# Nanobody variants against the C-terminal loops of hydantoin racemase

A histidine near the C terminus of hydantoin racemase is the landmark of this site. It lies between a glutamate and an arginine, on a surface made mostly of loops and rich in basic residues.

The target sequence is: MKILLLNPNTSADITQLMLGVGQRAAAAGTELVPCTAARGVPYIATRTEAQIGGAVALELLAEHHRQVDAAIIAAFGDPGLFAARELFDIPVVGMAEAAMLTACMAGRRFAIVTFAQALGPWYEECVRAHGLWDRCAGIRMLDDPFRAVSEVGTEKEDLLVELAKQTIAERDADVLIFAGAPLSGLAERVAGRIPVPVIDQVVAAVKQAEALLALRLHKATAGTYRRPGAKPTTGLPDALAARLEHRDY

The starting nanobody is: EVQLVESGGGLVQAGGSLRLFCAASGFTFPIKMDAWLRQAPGKRREWVATIWDDGTTKYADSVKDRFTISRDNAKNTVSLQMNSLKPEDTAIYFCAREVLITIGGLVWNEIYWGQGTQVTVSS

Folding the sequences together gives this model.
């Protein structure tokens, strides 16, 4: 089976980090197809950037959805996820949703730890949008400068572990999520230092995509997640325009 | 019952013109779009032109400025005027219509197809 690993930011280094983690987790016979946005920002950290990243994710899905069996929107915060599920026929998995749902099967309340203050409000809105706020023990962020976003998971490893332990103790968290694409692979490296289950967002997303494919679910053809009715477009990339205009036969 | 029936196909010399018609009957739901597609022997079905419910039209690059799609709501027909025809326009031409269906609180889009009409352009 082929799964698109779609990075909605422009940083190829972040895509390669997530690909490495995902390839180790993928079952034999699963191929991850990496994709990095050509437009947008190097890292999505605000609502504004998430709005842009969501639109870019739809553009990339329109280009690639026929060559893959499922897709992962590989940004914690799930930019464009609900729109992608509406528009495309393949399963679309969000890294935040996958991590949080997995955490909910491992304990009552999960905590989210991440590397930058700006991510907090956006991630809170994501948790609430998925209806999981009552399962969330809290969101904690480092307040410490880092050199490069693509390396922050290794640069700040010890600080993130200590923040995780502090958060677990202060919030009575049953499960921990290290959130944000640059932190992919951190859970695997540090799980032995953290006293609760630690969820890797990329591993969770890959396994959820494989599970959805094994279930052979059909896309909804009625209701609110049906493909939107045909509509003319102006100024969109051709693949996305064709999908919205229903000319992609 | 809902039907789309194409007519107006035939044999024409290169440089000539044809007008195709798509007669629609039995439709009671709102129309989202009408389209023409074509399929040449051994090839995939290819989009030709679309007219949406607001009257906006778009055309494939290969037929732009030569073909015109129009809708006559009074006659419940959609037509394709094909001018300056080329041998590569030879194909079976299909009309399609998408409607928005609402029944018992369920809402979905449905695409209907005609049976096709042959257009042959001789060199």

The structures and binding effects here are all computed, so read them as plausible guesses rather than measurements. Numbering runs sequentially along each chain, not by an antibody scheme. Each mutant is compared with the parent, the best design so far.

At the outset, the binder's CDR3 lies along target A222 to A230 and reaches H246, while CDR1 touches A230 and CDR2 covers the region around P232 and E245. Binder framework residues L37 and W47 meet target Y249 and R247, respectively.

## E98I

Binder E98, in CDR3, hydrogen-bonds to the backbone of target A230 and to H246, which it also rests against. Benchmarked against the parent, E98I ranks far lower for predicted binding. No reliable pose emerges, plausibly because isoleucine can make neither hydrogen bond.

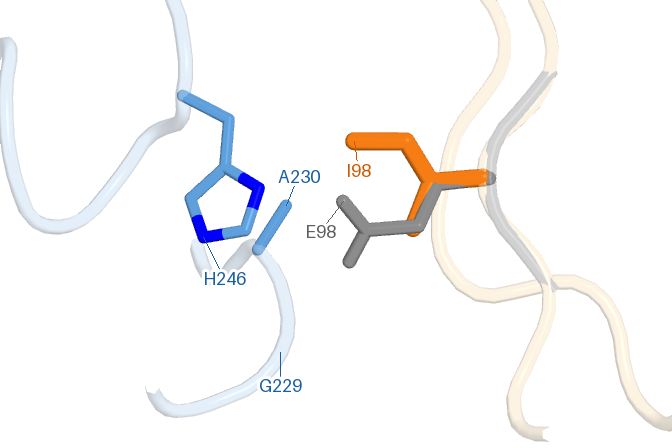
E98I is overlaid on the parent's pose, with the old side chain gray, the new one orange, and target G229, A230 and H246 blue. Each close-up shows one of several predicted models, with close polar atoms joined by dashes; the text follows the consensus of the predictions, so the two can differ.

## K58I

Binder K58, in CDR2, forms a salt bridge with target E245 and a hydrogen bond to the T233 backbone. Basically, K58I pushes predicted binding upward, and this mutant becomes the parent.

The isoleucine gives up both polar interactions and leans on target R247. Elsewhere, binder R44, W108 and N109 gain contact with target R66, R226 and G229, respectively. Binder T56 leaves target P232, binder E98 loses its packing against target H246, and binder V107 loses a backbone hydrogen bond to target G223. The gain may therefore reflect a resettling of the whole interface.

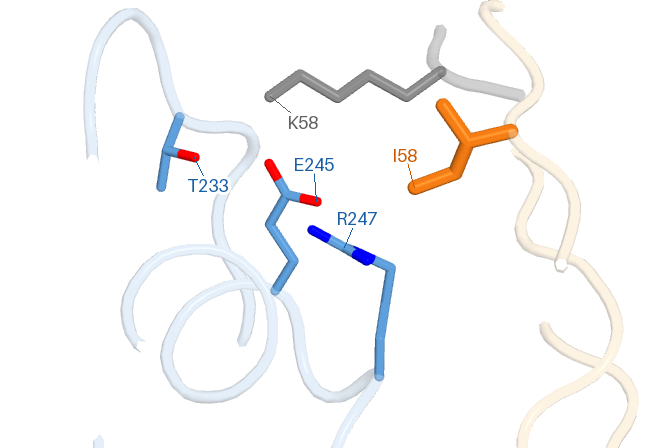
K58I is shown with target T233, E245 and R247.

## I58Y+I111L

Binder I58 now touches target R247, while I111 in CDR3 only grazes target Y249. Once I58Y+I111L is in the sequence, affinity is expected to be much lower. The complex has no dependable arrangement. Tyrosine may be too bulky at 58, though I cannot separate its effect from the leucine's.

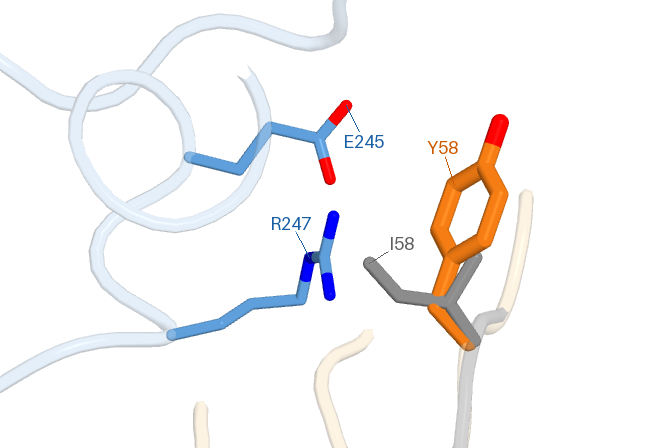
I58Y is overlaid on the parent's pose beside target E245 and R247.

## W52L

Binder W52, in CDR2, lies against target A230, K231, P232 and E245. Compared with the parent, W52L ranks far lower for modelled binding, and its placement is uncertain. Leucine is still hydrophobic, so I suspect the missing feature is a flat ring to lay against the loop.

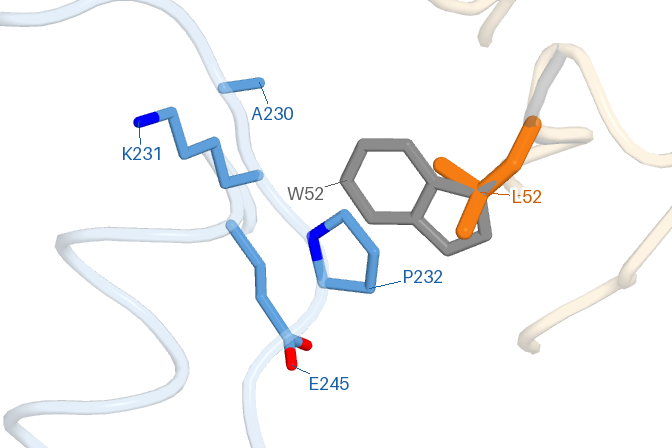
W52L is overlaid on the parent's pose among target A230, K231, P232 and E245.

## I58E+E110D

Binder I58 rests on target R247, and E110 in CDR3 has no steady partner on the target. In essence, I58E+E110D drives predicted binding sharply downward, leaving no trustworthy pose. A carboxylate at 58 could be repelled by target E245, but shortening binder residue 110 may contribute too.

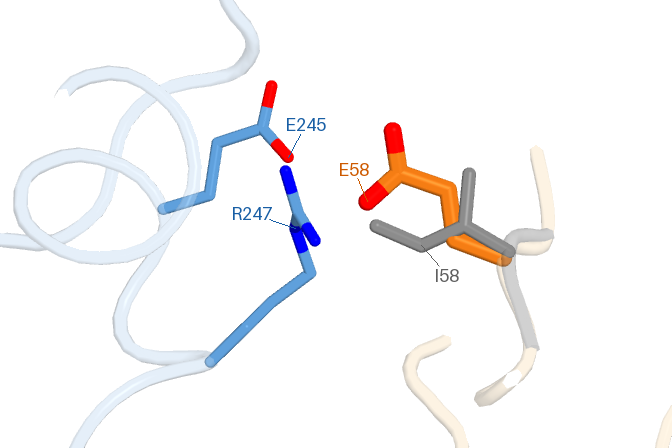
I58E is superimposed on the parent's pose near target E245 and R247.

## E98K

In this parent, binder E98 touches target A230 and keeps its hydrogen bonds to that backbone and to H246. With E98K in place, computed affinity is far lower. No convincing complex forms. Lysine is longer and donates hydrogen bonds where glutamate accepts them, which probably mismatches these partners.

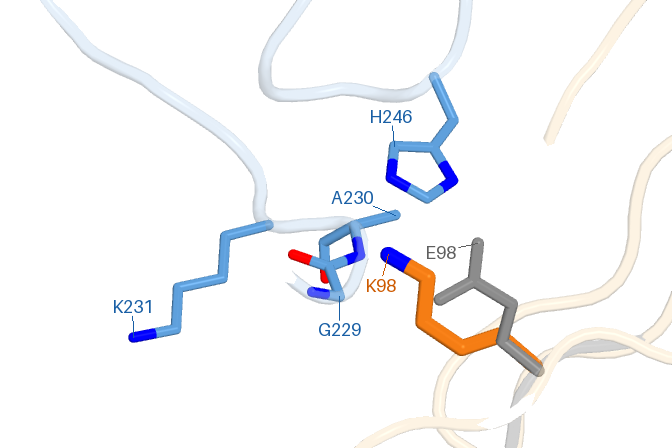
E98K is overlaid on the parent's pose with target G229, A230, K231 and H246.

## E98F

Here a phenyl ring replaces the binder carboxylate that links target A230 and H246. Set against the parent, E98F ranks far lower for predicted binding. The pose is unreliable, and any stacking the ring might offer the histidine apparently cannot replace the hydrogen bonds.

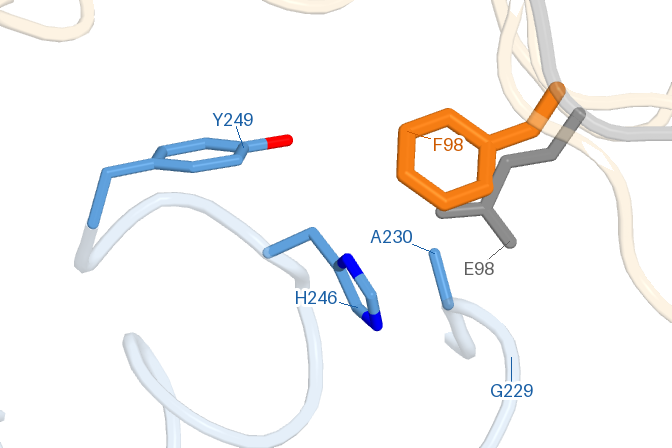
E98F is shown with target G229, A230, H246 and Y249.

## W52E+W108E

Binder W52 covers target A230 to P232 and E245, while W108 in CDR3 leans on target R226. Put simply, W52E+W108E sends modelled binding steeply downward. Without a credible pose, there is no evidence that the new E108 pairs with that arginine. Losing a ring and putting an acid near target E245 could both hurt, but neither change is isolated.

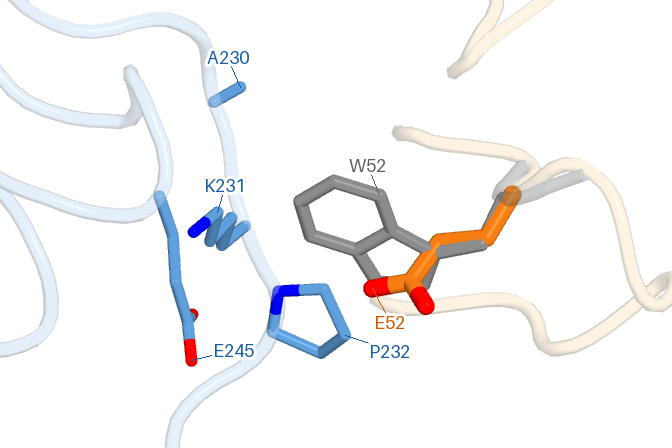
W52E is overlaid on the parent's pose beside target A230, K231, P232 and E245.

## W52I+W108A

The same binder tryptophans, against the target's P232 patch and R226, now become aliphatic. Once W52I+W108A is introduced, expected affinity falls a long way. The nanobody finds no well-defined position, perhaps because so much packing surface is gone, though either change could be responsible.

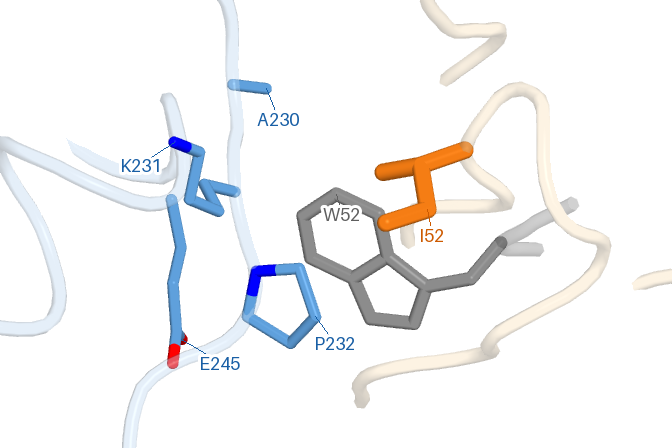
W52I is shown with target A230, K231, P232 and E245.

## W52Q

An amide replaces the binder indole lying across target A230 to P232 and E245. Next to the parent, W52Q ranks far lower for computed binding and cannot be placed with confidence. A flexible polar side chain seems no better a substitute for the ring than leucine.

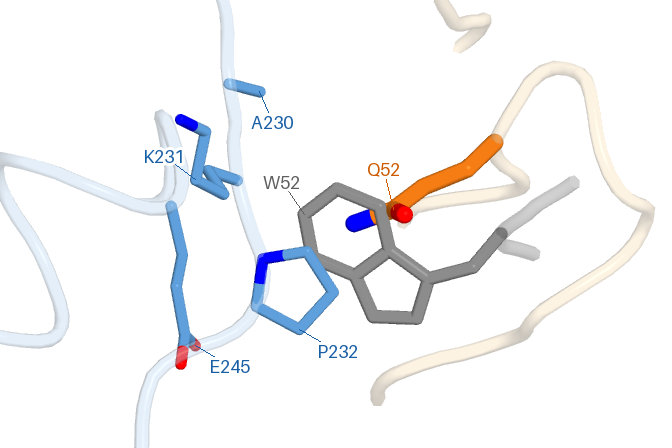
W52Q appears among target A230, K231, P232 and E245.

## K32Y+W108H

Binder K32, in CDR1, makes no lasting target contact, and W108 touches target R226. Basically, K32Y+W108H pushes predicted binding downward. Binder Y32 also finds no stable partner, H108 settles against target A222, and binder R44 loses target R66. The cost could come from this altered packing or from an effect of tyrosine on CDR1.

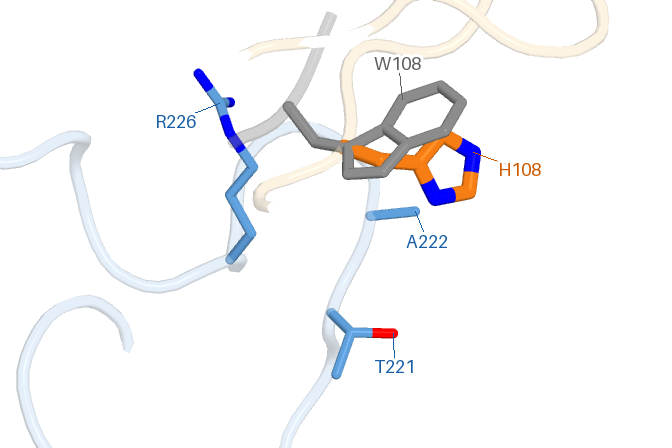
W108H is shown near target T221, A222 and R226, with the parent laid onto the mutant's pose.

## E98D

This change keeps the charge of binder E98, the partner of target A230 and H246, and removes one methylene. With E98D in the sequence, predicted affinity is much lower, and no reliable pose remains. Charge alone appears insufficient: the carboxylate probably needs glutamate's reach to engage both partners.

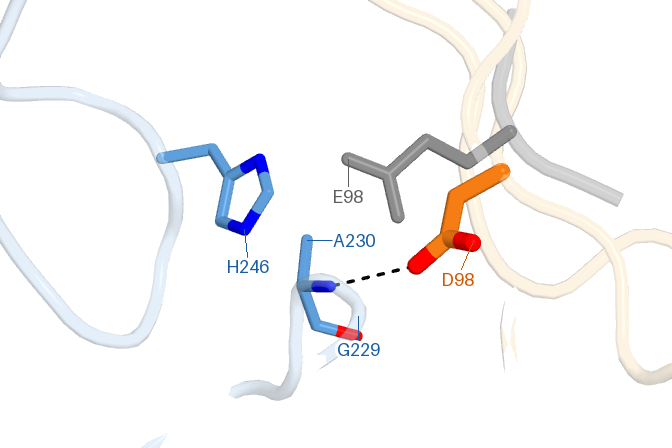
E98D is shown with target G229, A230 and H246.

## E110S

Binder E110 has no persistent contact with the target. Benchmarked against the parent, E110S ranks lower for modelled binding. Serine has none either, so the contacts do not explain the result. The acid might help shape CDR3 or complement this basic site from a distance.

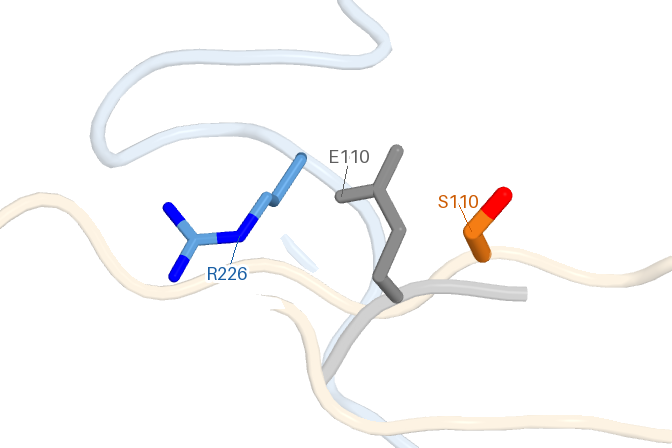
E110S is shown with target R226.

## W52F

Binder W52, against target A230, K231, P232 and E245, is exchanged for a smaller aromatic. In short, W52F moves predicted binding upward, and it joins K58I in the parent.

Phenylalanine keeps the same partners. Binder K32 and T56 pick up target G229 and P232, and binder I58 shifts from target R247 to E245. Binder R44 and W108 release target R66 and R226. My reading is that the compact ring preserves a flat aromatic face while letting its neighbours settle closer.

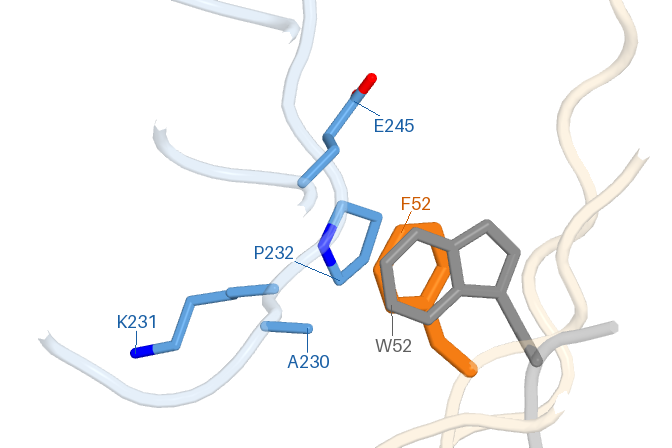
W52F is shown against target A230, K231, P232 and E245.

## L100E+W108H

Binder L100, in CDR3, only brushes target R226, and W108 now rests on target A222. Once L100E+W108H is in the sequence, affinity is predicted to be higher, and both changes are kept.

Binder E100 forms a salt bridge with target R226, and binder N109 now touches and hydrogen-bonds to the same arginine. H108 retains the contact with target A222. The new charge pair is the likeliest explanation, particularly as W108H also appears in a mutant that fares worse, but neither change is tested alone.

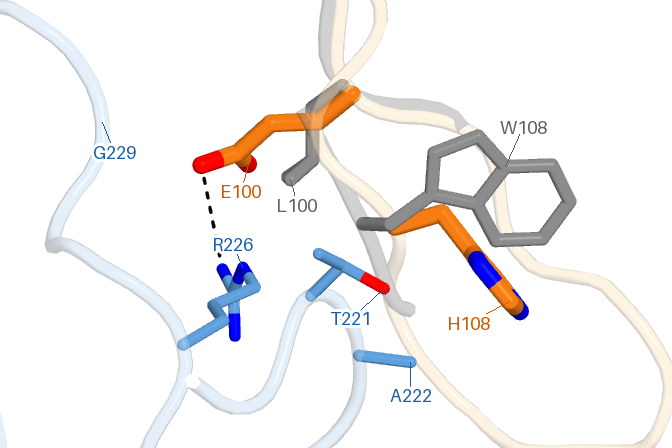
L100E+W108H is shown with target T221, A222, R226 and G229.

## K58I+W52F+L100E+W108H

The best design overall carries these four changes. It ranks far above the start for predicted binding, with a confidently modelled interface.

Its sequence is: EVQLVESGGGLVQAGGSLRLFCAASGFTFPIKMDAWLRQAPGKRREWVATIFDDGTTIYADSVKDRFTISRDNAKNTVSLQMNSLKPEDTAIYFCAREVEITIGGLVHNEIYWGQGTQVTVSS

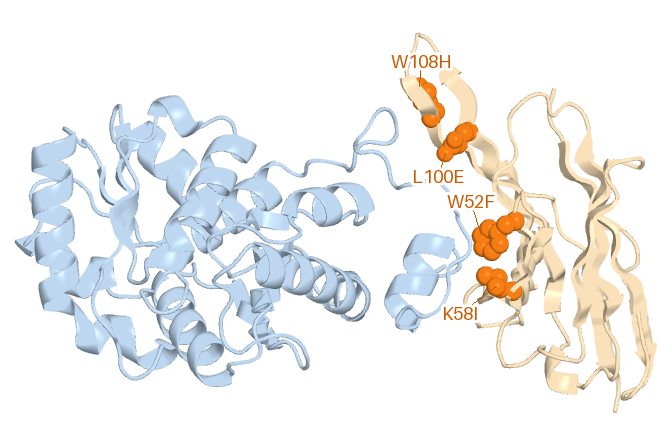
The final complex shows the target in pale blue and the binder in pale orange, with side chains that differ from the start as orange spheres.

## What this target wants from a binder

The predictions favor glutamate at binder position 98, linking the target's A230 backbone and H246, and an aromatic at 52, preferably phenylalanine, against target A230 to P232. At binder 58 they prefer isoleucine to lysine, despite the lost salt bridge. They also favor binder E100 together with H108, facing target R226 and A222. Around these, binder V107 and N109 hydrogen-bond to the target loop's backbone, while framework L37, R44, W47 and W113 gather around target Y249.

The predictions argue against shortening binder E98, reversing its charge or making it hydrophobic, against non-aromatic residues at 52, and against serine at 110. Tyrosine or glutamate at 58 also looks worth avoiding, although that evidence comes only from paired changes.